Tuning a nanobody against a putative pterin-4-alpha-carbinolamine dehydratase

The target, a putative pterin-4-alpha-carbinolamine dehydratase from Acidobacteriota: MSDPLDSTQLNAALATLPGWSLQGNAIQRQFTITSFPDAVAVLTRLAFEAESVDHHPDFVLEYRRLTVRFWTHTANGVTQKDVDGARTAERLVGQYAVFEK

The starting nanobody: EVQLVESGGGLVQPGGSLRLSCAASGFTLSRFNTGWFRQAPGQEREFVALILGIGGRTDYSDSAKGRFTISRDNAKNTVYLQMNSLKPEDTGVYFCAALEIRIDDGIVPGKFYWGQGTQVTVSS

The site spans a target helix, which presents A41, T44, A47 and F48 among charged D38, R45 and E51, and a strand from F59 to E62. Initially, the nanobody's CDR loops and framework cover the helix, while CDR3 also reaches the strand. Numbering is sequential along each chain, with no antibody scheme.

All structures and binding effects here are computed, and nothing is measured in the lab. Every replacement is in the nanobody, and each mutant is built on and compared with the reference, the best design so far.

N33S+G110L is predicted to be advantageous. Binder G110 has no stable partner, whereas leucine lies against target A47 and F59, plausibly covering a hydrophobic patch between helix and strand. Serine gives up the asparagine's hydrogen bond to target T44 and only grazes the helix. Elsewhere, binder D59 gains a salt bridge to target R45, and binder I107 loses its backbone hydrogen bond to target L61. The two effects cannot be separated, and both replacements enter the reference.

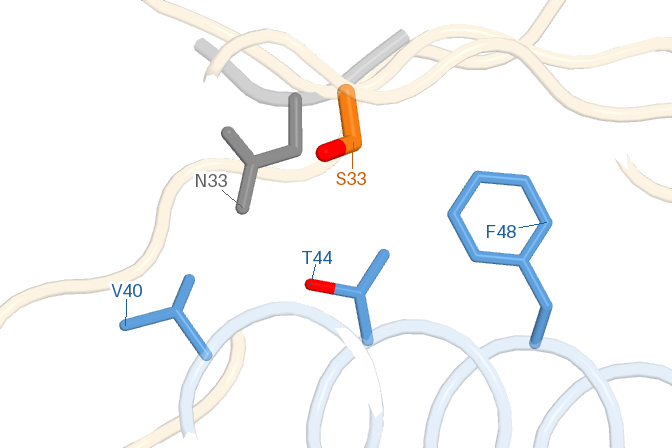
N33S near target V40, T44 and F48, with the old side chain gray, the new one orange and target residues blue. These views use one predicted model apiece and draw its polar contacts as dashes; the text counts only contacts that most of the models share.

D59Q+F112M is predicted to be damaging and is dropped. Glutamine trades the salt bridge with target R45 for a hydrogen bond to target Y96. Methionine keeps the phenylalanine's contacts with target F48 and E51 but misses A47. Either the lost charge pair or the lost ring could be responsible.

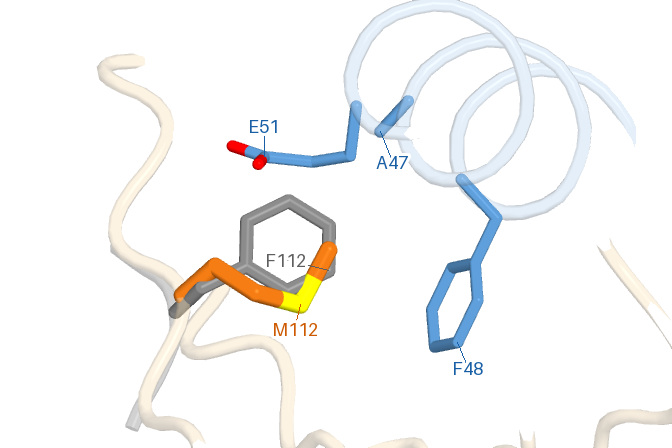
F112M beside target A47, F48 and E51.

For S33T+D105G, the prediction is damaging. Threonine presses on target T44 and F48, which serine only brushes, while binder position 105 stays free of lasting contacts. More contact is evidently no guarantee of improvement, although glycine might also loosen CDR3.

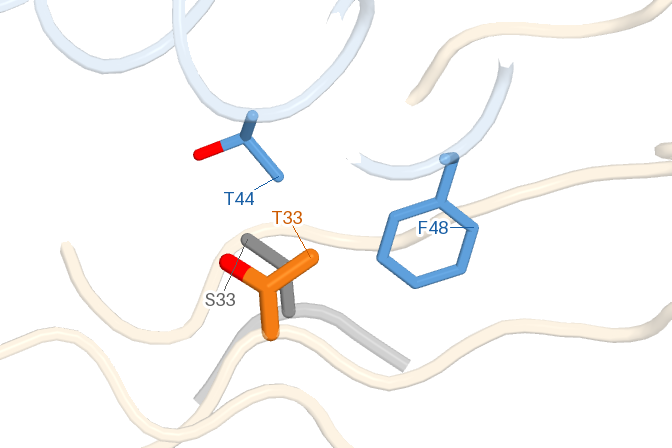
S33T beside target T44 and F48.

R57I+E100G is also predicted to be damaging. The arginine's salt bridge to target D38 disappears, and isoleucine finds no steady partner in this model. Binder position 100 has none before or after, but glycine could alter the loop, so the blame cannot be assigned to R57I.

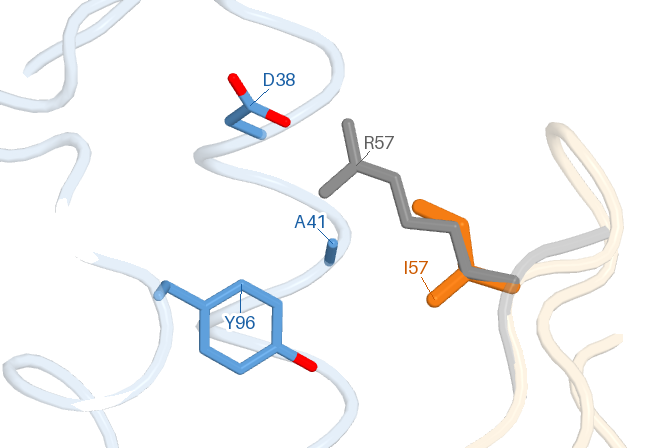
R57I with target D38, A41 and Y96.

D59Y+F112R is predicted to be strongly damaging. Tyrosine leaves target R45 for hydrogen bonds to target P37 and D38. Arginine forms a salt bridge with target E51 but loses A47, and framework F47 of the binder parts from target F48. The new polar bonds seem a poor exchange for the original packing.

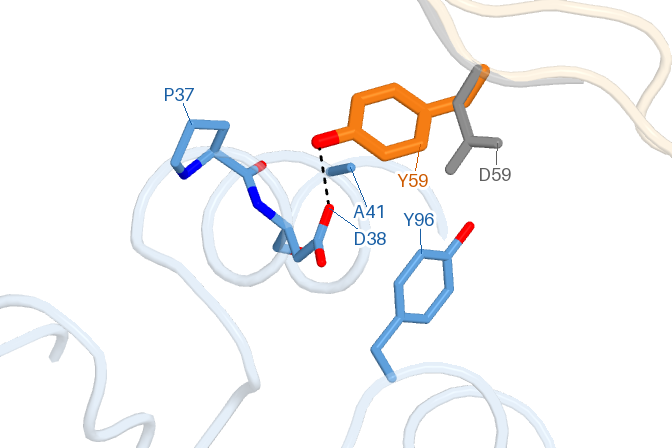
D59Y near target P37, D38, A41 and Y96, with the old binder laid onto the new pose.

F32Y+D105H is predicted to be tolerated, with no appreciable change, so the reference stays. Neither position holds a contact with the target before or after, which fits the neutral result.

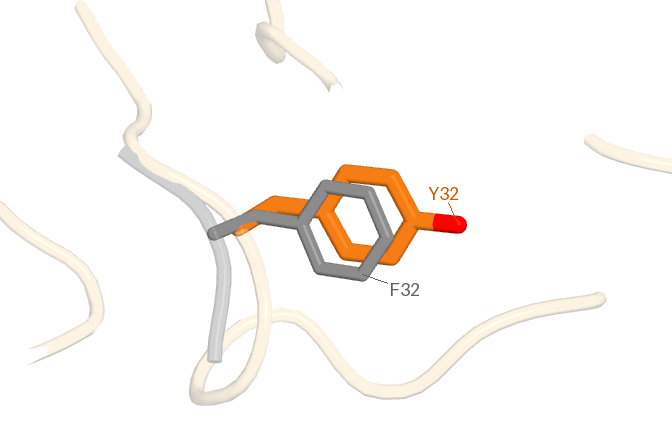
F32Y, with no target residue close enough to draw.

With I107F+F112N, the predicted effect is severely damaging. The new phenylalanine meets target V60, where isoleucine only skims target F59. Asparagine hydrogen-bonds to target E51 but abandons A47 and F48, and binder F47 again loses target F48. This suggests that a polar bond cannot substitute for an aromatic ring over this stretch of helix.

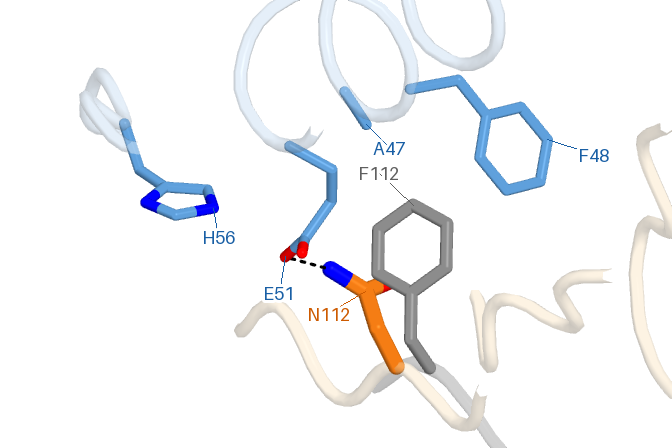
F112N with target A47, F48, E51 and H56.

T28I+S33T is predicted to be damaging. Binder position 28 engages nothing in either form. Threonine again sits against target T44 and F48, and binder W114 loses its hydrogen bond to target E51. Two setbacks with different companions make S33T the likely culprit, perhaps because its branched side chain fits awkwardly.

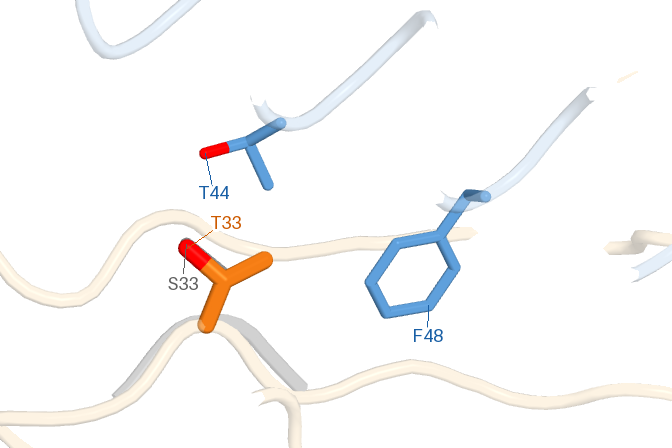
S33T next to target T44 and F48.

V108F+L110W comes out as damaging in the prediction. Tryptophan adds target H56 and P57 to the leucine's contacts. Phenylalanine, however, keeps only packing against target F59, losing the valine's backbone hydrogen bond to that residue and its contacts with target L43 and L61. The backbone bond from binder G106 to target L61 goes too, so the added bulk may pry CDR3 off the strand.

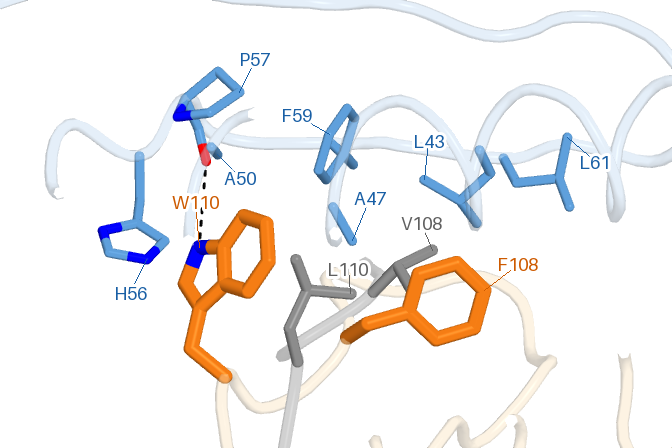
V108F and L110W among target L43, A47, H56, P57, F59 and L61.

F32Y+L52T is predicted to be advantageous and becomes the reference. Leucine touches target A41 and T44, whereas the smaller threonine touches V40 and A41. Binder S33 now hydrogen-bonds to target T44, possibly because room has opened. Binder Y32 makes no lasting contact and appears in an earlier neutral mutant, so L52T is the likelier contributor, though it is not tested alone.

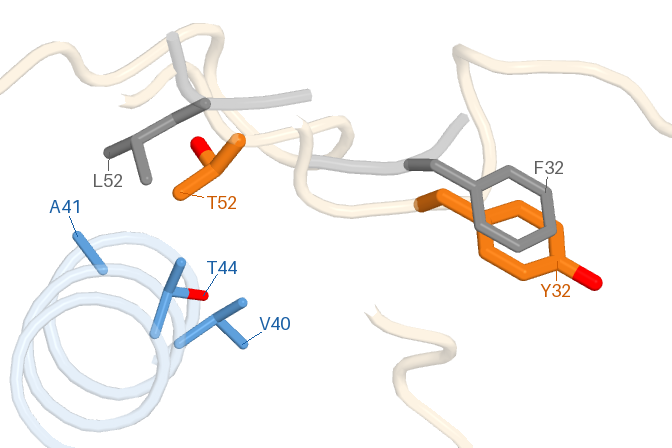
L52T and F32Y with target V40, A41 and T44.

I54T+F112D is predicted to be strongly damaging. The mutant cannot be placed reliably on the target, so its contacts are unknown. In the reference, binder I54 covers target F36 and P37, and binder F112 covers target A47, F48 and E51. Both replacements remove hydrophobic surface, and aspartate might also repel target E51.

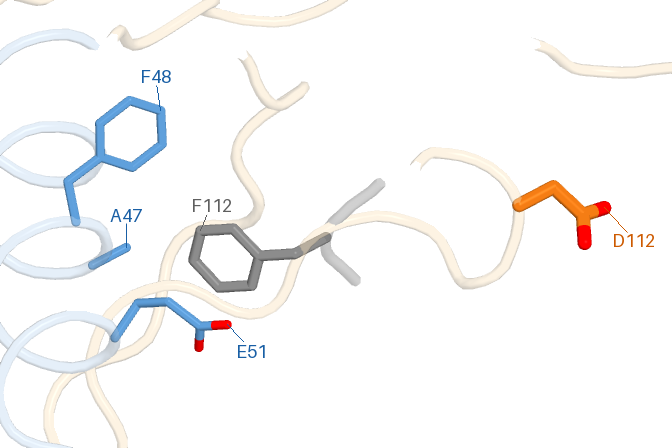
F112D laid onto the earlier design's pose, near target A47, F48 and E51.

For R57I+P109N, the prediction is advantageous, and both are carried forward. Isoleucine sacrifices the salt bridge to target D38 but this time rests on target P37, D38 and A41. Binder position 109 has no steady contact on either side of the change. Binder I54, L99 and I101 gain target V40, T44 and L43, respectively, while some other CDR3 contacts lapse. The contrast with R57I+E100G suggests that a replacement's value depends on the surrounding sequence.

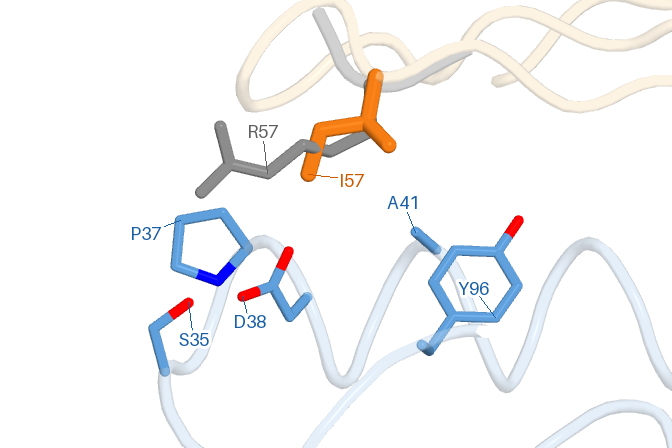
R57I beside target P37, D38 and A41.

T28I+S33D is predicted to be tolerated, without a gain, and is not kept. Aspartate preserves the serine's hydrogen bond and packing with target T44, and binder position 28 remains unengaged. Binder I54 slips off target F36 and V40 at no evident cost.

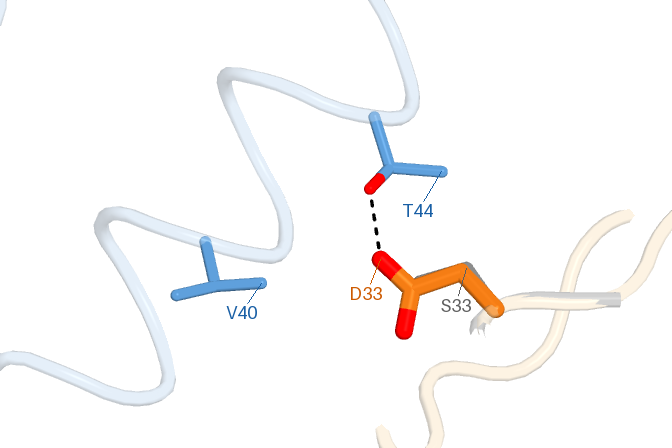
S33D near target V40 and T44.

T52Y+G106W is predicted to be damaging. Tryptophan retains the backbone bond to target L61 and adds contact with target E62. Tyrosine hydrogen-bonds to the backbone of target A41 and spreads onto T44, while binder S33 loses that threonine and binder I54 loses target F36. A large residue at binder position 52 may crowd out its neighbors.

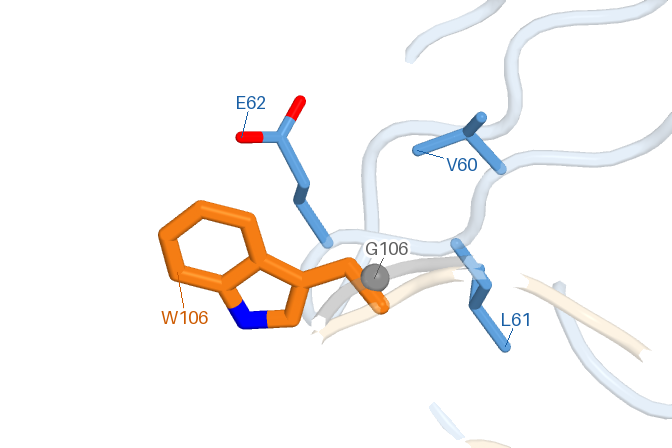
G106W along target V60, L61 and E62.

R31D+T34A is tolerated in the prediction, leaving the reference unchanged. Binder position 31 has no stable target contact with either charge, and position 34 only grazes target F48 in both forms, so little seems at stake.

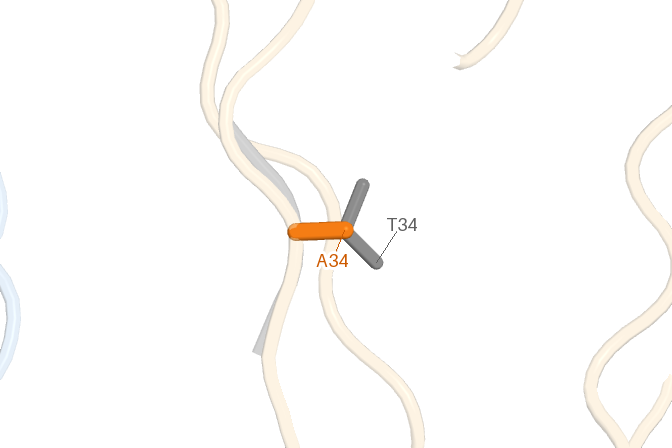
T34A, with no target residue near enough to show.

I57E+V108F is predicted to be severely damaging, and no trustworthy model of the complex emerges. Glutamate would bring a negative charge to where isoleucine touches target D38. Phenylalanine replaces a valine nestled among target L43, F59, V60 and L61. Repulsion and crowding are both plausible causes.

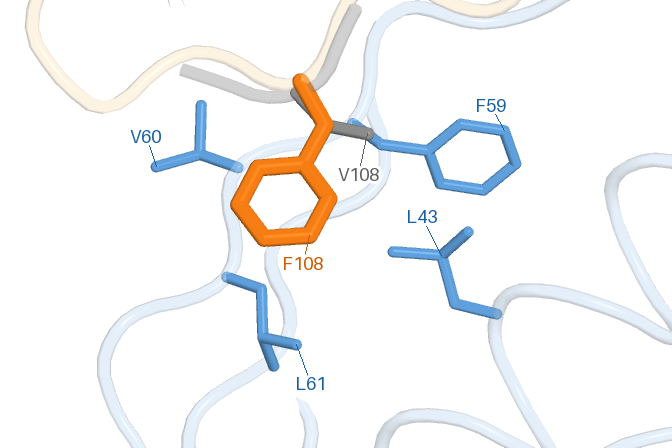
V108F with target L43, F59, V60 and L61.

The predicted effect of T52Y+D59W is damaging. Tryptophan exchanges the aspartate's hydrogen bond to target Y96 for packing on target R45 and Y96. Tyrosine again extends beyond target A41 to T44, and binder S33 again loses its hold there, supporting the idea of crowding.

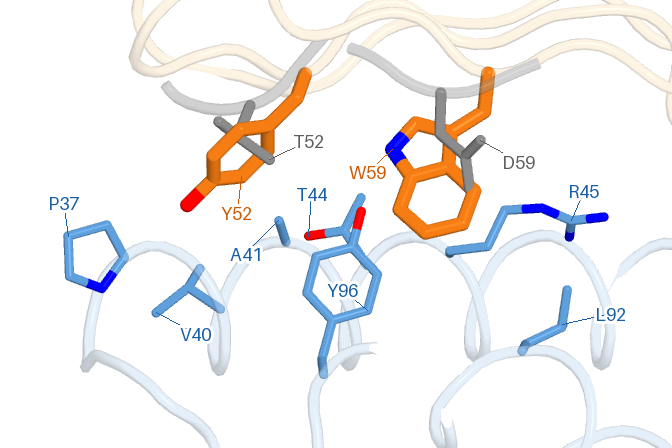
T52Y and D59W with target V40, A41, T44, R45 and Y96.

S33N+G106Q is predicted to be strongly damaging. Asparagine touches target T44 without the serine's hydrogen bond. Glutamine keeps the backbone bond to target L61 and adds target E62, while binder I54 loses target F36 and V40. These modest changes do not fully explain so large a drop; CDR3 may need the flexibility of glycine.

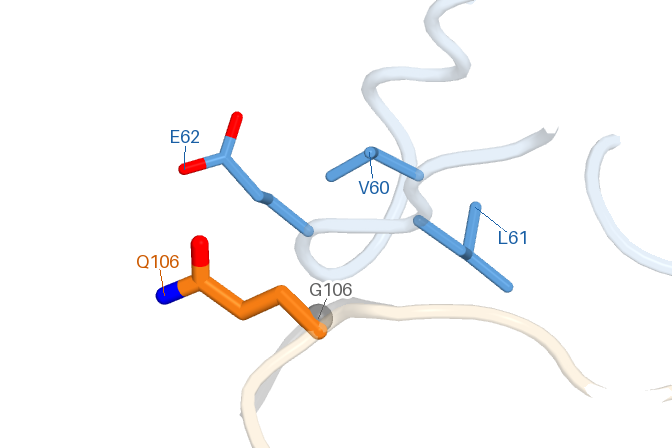
G106Q beside target V60, L61 and E62.

S33H+T34A is predicted to be damaging. Histidine stays against target T44 but lacks the hydrogen bond, and binder I54 loses target F36. Alanine, like the threonine it replaces, scarcely reaches target F48. Since T34A is tolerated alongside R31D, histidine is the more probable cause.

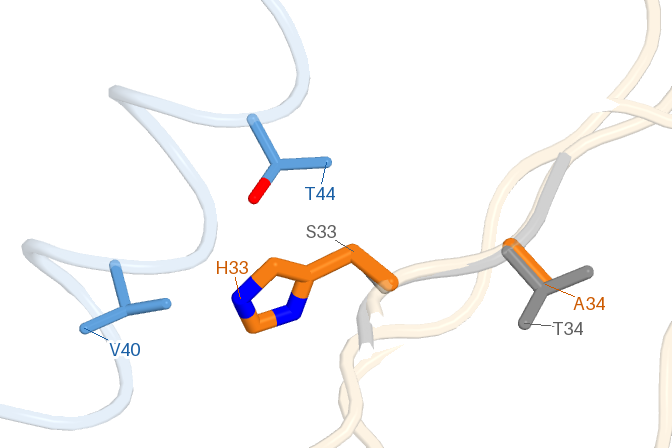
S33H and T34A with target V40 and T44.

The best design overall carries F32Y+N33S+L52T+R57I+P109N+G110L. It has a confidently modelled interface and is predicted to be far better than the start.

Its sequence: EVQLVESGGGLVQPGGSLRLSCAASGFTLSRYSTGWFRQAPGQEREFVALITGIGGITDYSDSAKGRFTISRDNAKNTVYLQMNSLKPEDTGVYFCAALEIRIDDGIVNLKFYWGQGTQVTVSS

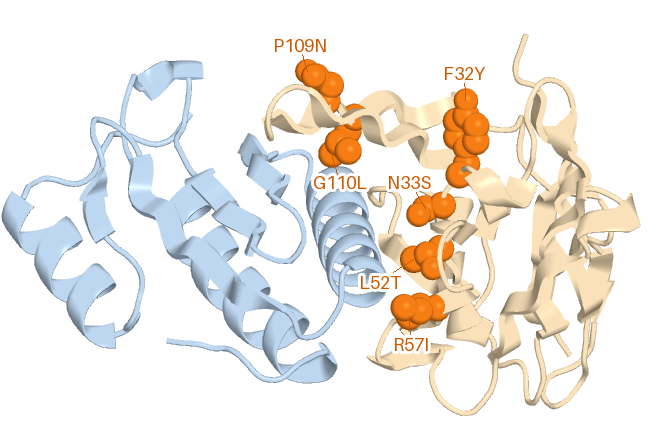
The final complex, with the target pale blue, the binder pale orange and side chains that differ from the start as orange spheres.

Against this target, the predictions favor hydrophobic cover along the helix. Binder F37, F47, L50, L99 and F112 surround target F48, while binder I54 and I57 cover the end near target P37. They also favor a short hydrogen-bonding side chain at binder position 33, serine or aspartate, facing target T44, with a compact T52 nearby and D59 retained. Along the strand, the preferred binder has G106 and V108 bonded to the backbone of target L61 and F59, and a leucine at 110 against target F59.

The predictions disfavor giving up the ring at binder position 112, adding bulk at 52, 106 or 108, using threonine, asparagine or histidine at 33, and placing acids opposite target D38 or E51. Because the replacements come in pairs, these are trends rather than isolated effects, but they repeatedly favor preserving existing packing and hydrogen bonds over simply adding contacts.